Designing an antibody against a bacterial tautomerase

Target tautomerase: MPIITIRLAKGRSVEQKRDLARAITNTVVEKLDVNPEWVTVLFDEFDRENWATAGELHSDKYGKGFGKIGSQEYPK

Starting antibody Fv, numbered sequentially along each chain: VH: QVQLVQSGAEVKKPGASVKVSCKASGYTFTNYVMQWVRQAPGQGLEWMGEIFPAIGETEYTENFKDRVTMTRDTSTSTVYMELSSLRSEDTAVYYCAREIEDDRFLRYYPVWGQGTLVTVSS VL: DIQMTQSPSSLSASVGDRVTITCGASENVKKFANWYQQKPGKAPKLLIYGASNLEDGVPSRFSGSGSGTDFTLTISSLQPEDFATYYCQNVFSKVDTFGQGTKVEIK

Every structure here, and every gain, loss or tie in binding, is computed rather than measured.

Should we avoid replacing heavy threonine 28 with serine and heavy aspartate 102 with leucine? Yes, predicted binding drops. Neither original residue, in CDR-H1 and CDR-H3 respectively, holds a steady contact, and the variant cannot be placed reliably, so the cause is unclear.

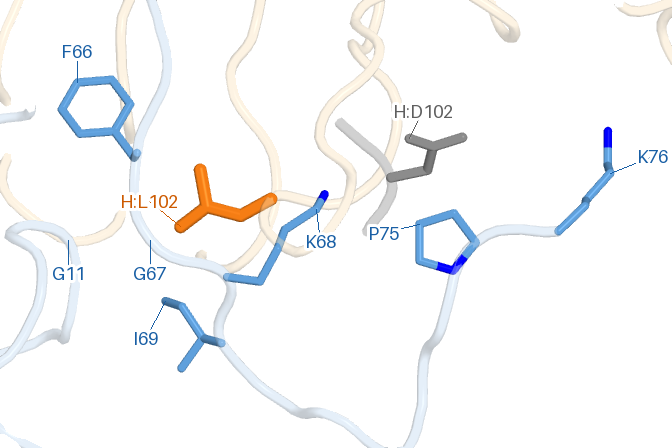
Heavy aspartate 102 to leucine, overlaid on the earlier pose near target Phe66 to Ile69, with the old side chain gray, the new orange and the target blue. Dashes in these pictures mark polar contacts in a single prediction; the description keeps to bonds found in a majority of the models.

True or false: heavy aspartate 103 to glutamate with heavy phenylalanine 105 to tyrosine would favor binding? True, as modelled, and this becomes the running best. In CDR-H3, position 103 still has no steady partner, while either ring at 105 rests against target Arg48 and Tyr62. These unchanged contacts do not explain the gain.

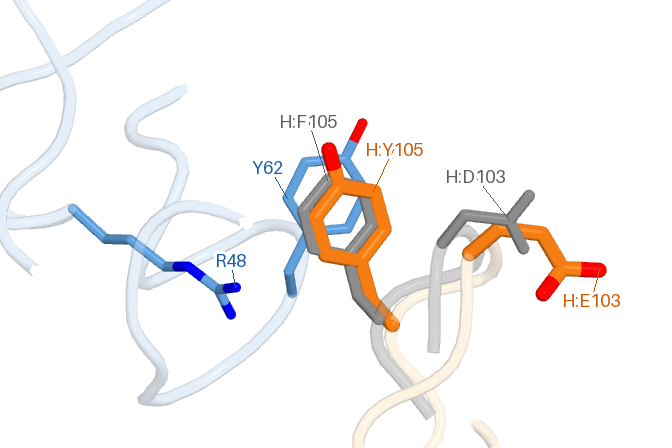
Heavy aspartate 103 to glutamate and phenylalanine 105 to tyrosine, with target Arg48 and Tyr62.

Is there any benefit from heavy isoleucine 100 to asparagine? None; it is a predicted liability here. This CDR-H3 isoleucine has no steady target contact and the variant's pose is uncertain, leaving the loss unexplained.

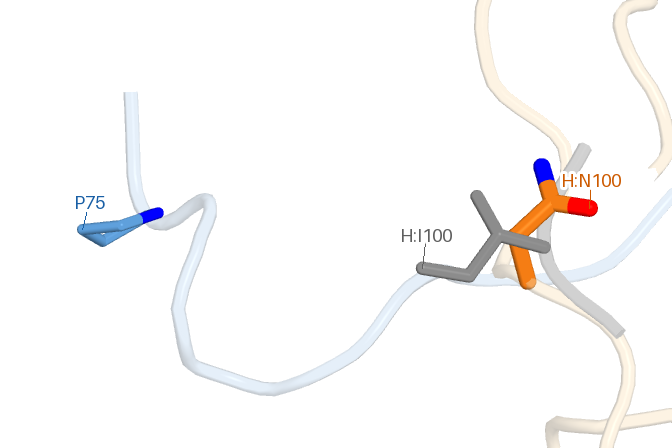
Heavy isoleucine 100 to asparagine, with target Pro75.

Does heavy glutamate 101 to lysine with heavy tyrosine 105 to isoleucine enhance binding? No, predicted binding falls sharply, and no dependable pose emerges. Heavy Glu101 forms a salt bridge with target Arg48, which lysine would probably repel, and isoleucine removes the ring lying against Arg48 and Tyr62. Either could hurt.

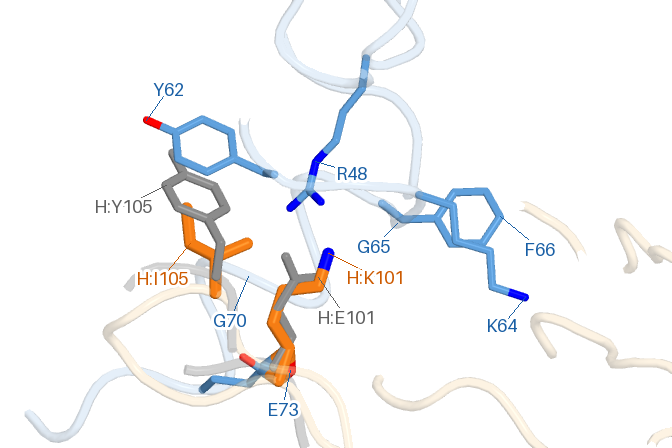
Heavy glutamate 101 to lysine and tyrosine 105 to isoleucine, with target Arg48, Tyr62 and Phe66.

What do heavy isoleucine 100 to serine and heavy glutamate 101 to glutamine do? They impair predicted binding and leave the pose in doubt. Glutamine resembles glutamate but lacks the charge to pair with target Arg48. That is a plausible cause, though serine may contribute.

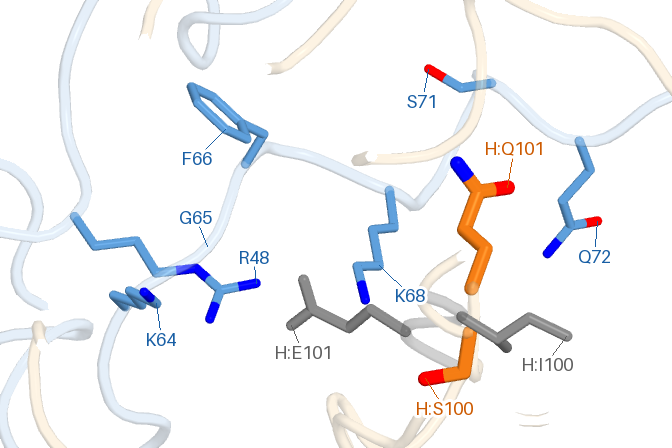
Heavy isoleucine 100 to serine and glutamate 101 to glutamine, with target Arg48 and Lys64 to Phe66.

Should heavy phenylalanine 52 to asparagine be avoided? No, it boosts predicted binding and joins the running best. The CDR-H2 ring touches target Gly11, Phe66 and Ile69; asparagine touches only Phe66. The light chain loses contacts with target Asp60 and Glu49, but heavy Asn31 reaches target Gly70, and heavy Glu101 meets target Gly65 and hydrogen-bonds to the Phe66 backbone. Perhaps a smaller residue lets this target loop settle closer.

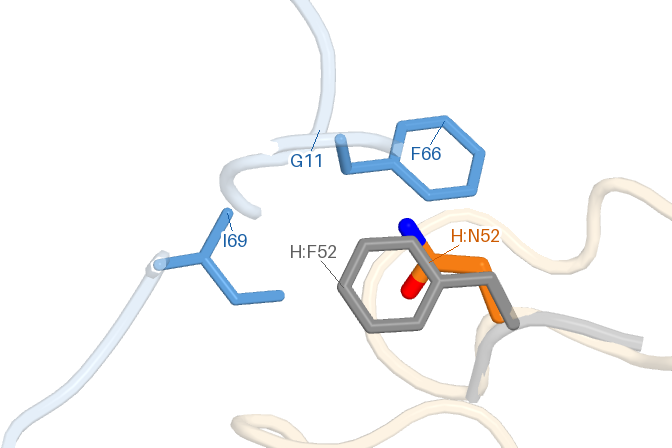
Heavy phenylalanine 52 to asparagine, with target Gly11, Phe66 and Ile69.

True or false: heavy arginine 98 to phenylalanine with light asparagine 53 to lysine would favor binding? False; predicted binding barely moves, and the running best stands. Unlike arginine, the new CDR-H3 ring contacts target Tyr74, as does heavy Val2, while light Asp56 pairs with target Lys76. Light position 53, in CDR-L2, stays unengaged. Extra contacts need not bring a gain.

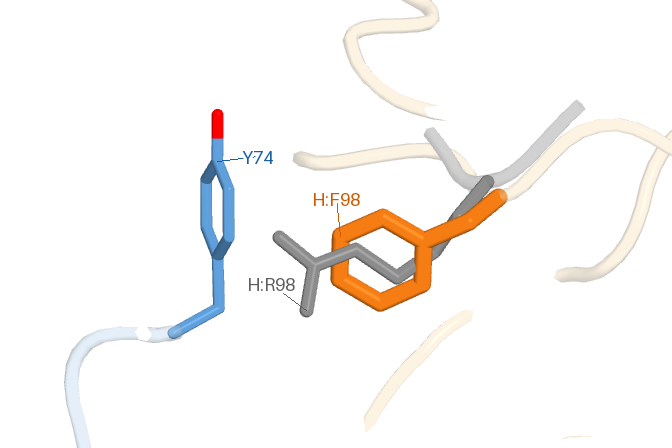
Heavy arginine 98 to phenylalanine, with target Tyr74.

Any benefit from heavy asparagine 52 to phenylalanine with light lysine 94 to aspartate? None; predicted binding weakens. In CDR-L3, position 94 keeps its backbone hydrogen bond to target Lys64. The restored ring touches target Gly11, Phe66 and Lys68, but heavy Glu101 loses its hold on target Gly65 and Gly67. That fits the earlier preference for asparagine, although aspartate may share the blame.

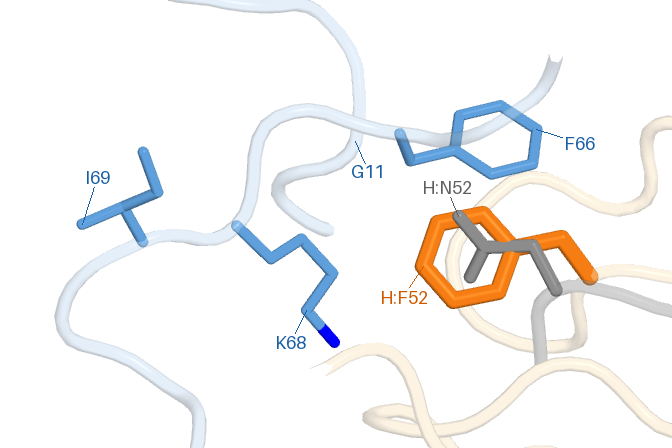
Heavy asparagine 52 to phenylalanine, with target Gly11, Phe66, Lys68 and Ile69.

Does heavy arginine 98 to phenylalanine with heavy isoleucine 100 to asparagine enhance binding? Yes, the prediction improves, and both replacements carry forward. Previously unengaged, both positions now rest against target Tyr74, and heavy Val2 contacts Tyr74 and forms a backbone hydrogen bond with target Pro75. Together they may cradle the target's tail. Neither earlier variant bearing one of these replacements helped, so context seems to matter.

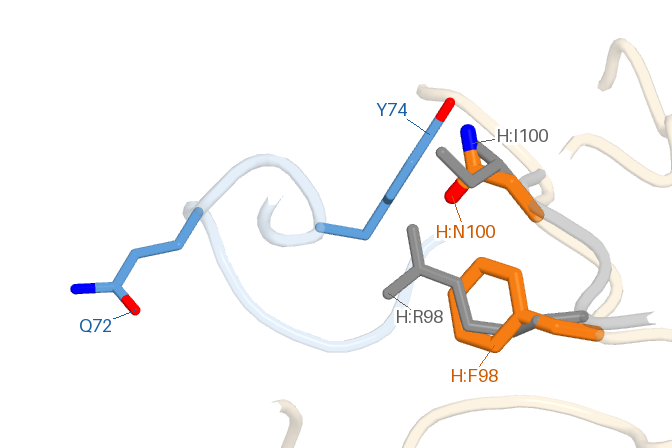
Heavy arginine 98 to phenylalanine and isoleucine 100 to asparagine, with target Gln72 and Tyr74.

What happens with heavy tyrosine 105 to phenylalanine and light asparagine 53 to lysine? Predicted binding is about the same, so neither is kept. The ring retains target Tyr62 but loses Arg48, and light position 53 still finds no partner. The hydroxyl appears dispensable.

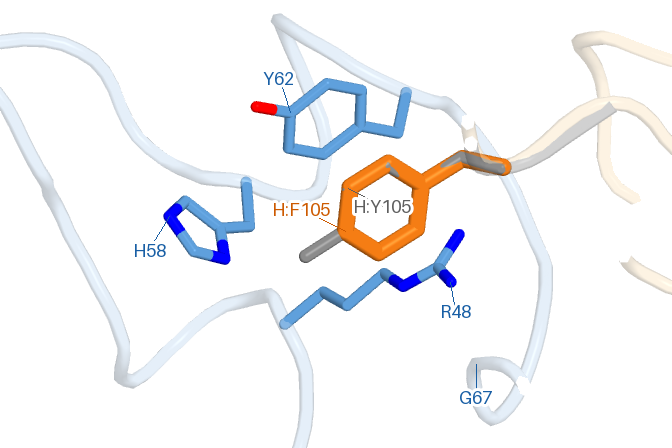
Heavy tyrosine 105 to phenylalanine, with target Arg48, His58 and Tyr62.

Should we avoid heavy glycine 26 to isoleucine with heavy arginine 107 to tyrosine? Yes, predicted binding drops steeply, with no trustworthy pose. Heavy Gly26, in CDR-H1, only grazes target Pro75. Heavy Arg107, in CDR-H3, lies along target Lys64 and hydrogen-bonds to its backbone despite their like charges. Losing that bond or crowding the glycine site could be responsible.

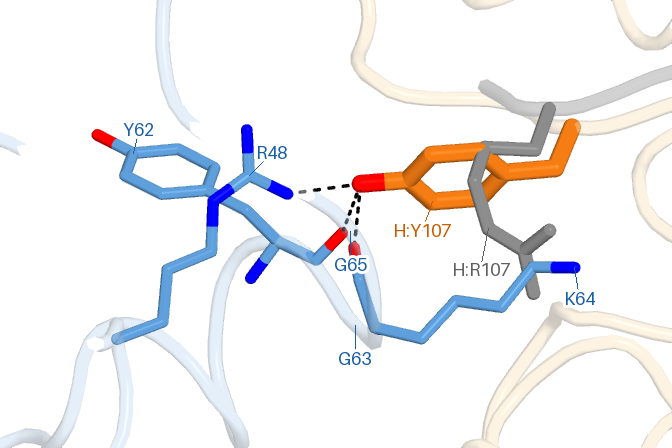
Heavy arginine 107 to tyrosine, with target Arg48 and Tyr62 to Gly65.

True or false: heavy tyrosine 32 to isoleucine would favor binding? False; it is predicted to weaken binding greatly. The CDR-H1 tyrosine sits against target Tyr74, whereas isoleucine merely brushes target Ile69. Heavy Val2 also loses its bond to target Pro75. A short, branched side chain apparently cannot support the tail as a flat ring does.

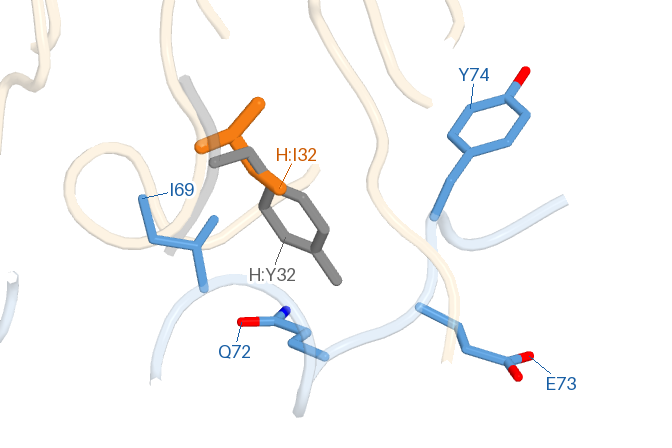
Heavy tyrosine 32 to isoleucine, with target Ile69 and Gln72 to Tyr74.

Is anything gained from heavy glutamate 101 to valine with heavy proline 110 to lysine? No, the predicted loss is large. Valine gives up the salt bridge to target Arg48 and the hydrogen bonds to the Phe66 and Gly67 backbone. Lysine, late in CDR-H3, touches target Tyr74 as proline does, but heavy Tyr32 loses that contact. Glutamate's removal is the likelier culprit, though it is never tested alone.

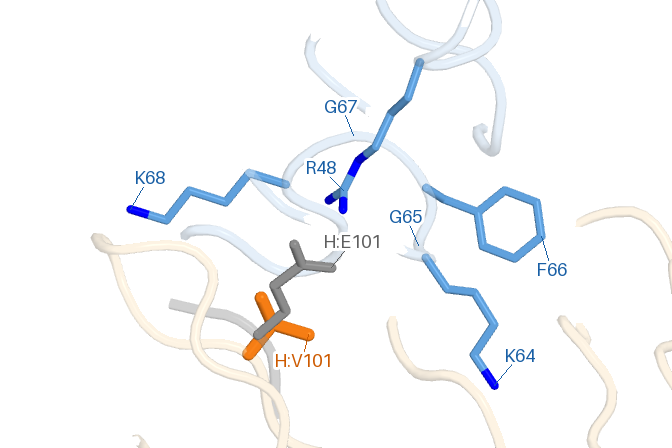
Heavy glutamate 101 to valine, with target Arg48 and Lys64 to Lys68.

Does heavy tyrosine 32 to phenylalanine enhance binding? No, predicted binding is essentially unaltered, and tyrosine stays. Both rings lie against target Tyr74. Set beside the isoleucine result, this suggests that the ring matters more than its hydroxyl.

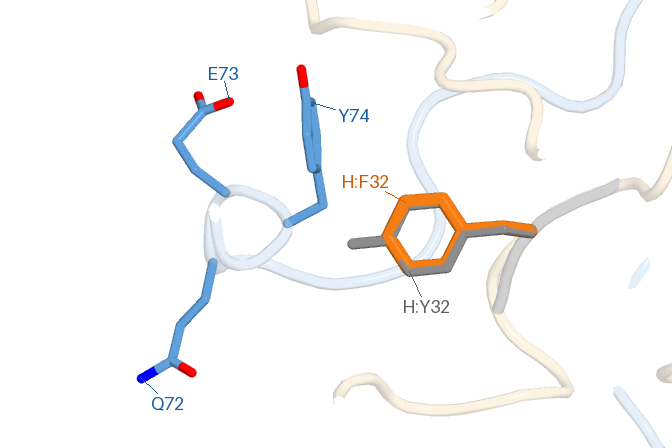
Heavy tyrosine 32 to phenylalanine, with target Gln72 to Tyr74.

What do light glutamate 55 to aspartate and light aspartate 96 to glutamate do? They reduce predicted binding. Shortening position 55, in CDR-L2, loses a hydrogen bond to target Tyr74. Lengthening position 96, in CDR-L3, preserves the salt bridge to target Lys64, but heavy Glu50 no longer nestles against that lysine. Both charges survive, so reach probably matters at one or both sites.

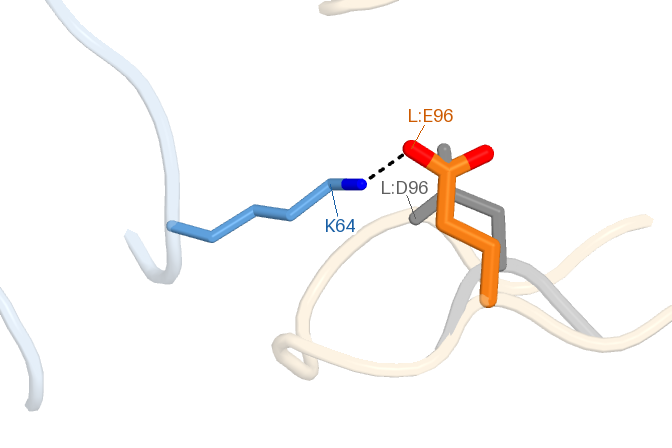
Light aspartate 96 to glutamate, with target Lys64.

Should light asparagine 53 to lysine, on its own, be avoided? Not necessarily; it is neutral in the prediction and is not adopted. Neither side chain steadily touches the target, which probably explains the tolerance.

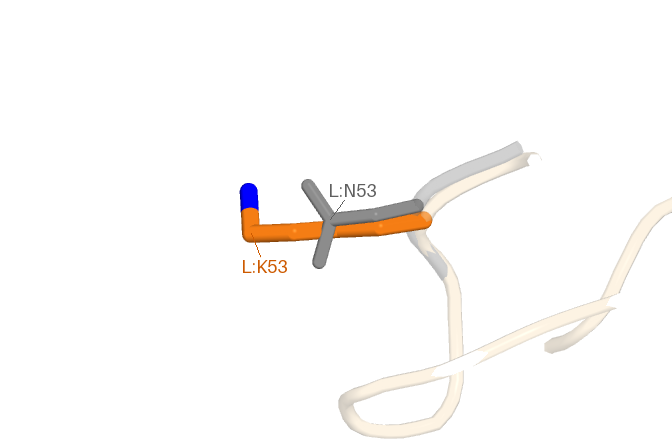
Light asparagine 53 to lysine, with no target residue near enough to draw.

True or false: heavy asparagine 52 to arginine would favor binding? False; predicted binding declines. Arginine keeps target Phe66 and adds Gly11, as phenylalanine does. Both larger residues fare worse than asparagine, suggesting that bulk is unwelcome here.

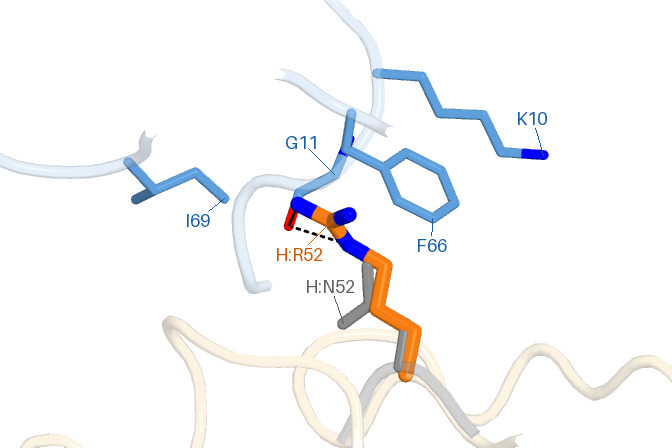
Heavy asparagine 52 to arginine, with target Lys10, Gly11, Phe66 and Ile69.

The overall best carries five heavy-chain replacements: phenylalanine 52 to asparagine, arginine 98 to phenylalanine, isoleucine 100 to asparagine, aspartate 103 to glutamate and phenylalanine 105 to tyrosine. Its predicted binding is far better than the start's, with moderate confidence in the modelled interface.

Final antibody: VH: QVQLVQSGAEVKKPGASVKVSCKASGYTFTNYVMQWVRQAPGQGLEWMGEINPAIGETEYTENFKDRVTMTRDTSTSTVYMELSSLRSEDTAVYYCAFENEDERYLRYYPVWGQGTLVTVSS VL: DIQMTQSPSSLSASVGDRVTITCGASENVKKFANWYQQKPGKAPKLLIYGASNLEDGVPSRFSGSGSGTDFTLTISSLQPEDFATYYCQNVFSKVDTFGQGTKVEIK

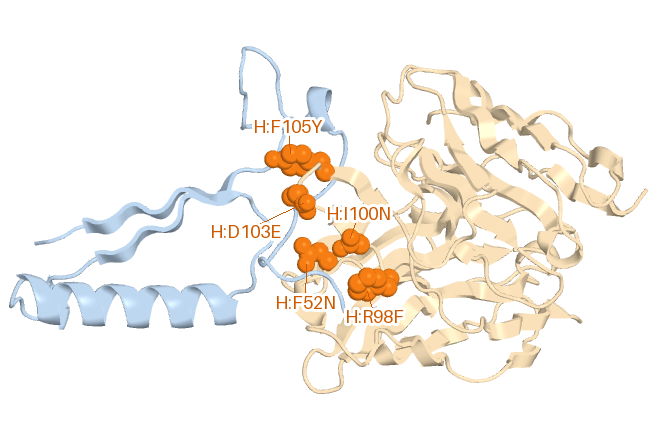
The final complex, with the target pale blue, the antibody pale orange and the replaced side chains as orange spheres.

So what does this target want? Around target Arg48 and the loop from Tyr62 to Gly67, the predictions favor glutamate at heavy 101, an aromatic ring at heavy 105 and a compact asparagine at heavy 52. At target Lys64, they favor retaining the acids at heavy 50 and light 96 and the backbone bond from heavy Arg107. Around target Tyr74, they favor a ring at heavy 32, heavy Phe98 together with Asn100, and the reach of light Glu55.

They disfavor bulk at heavy 52, trading the heavy 32 ring for isoleucine, and every tested combination that removes heavy Glu101 or Arg107.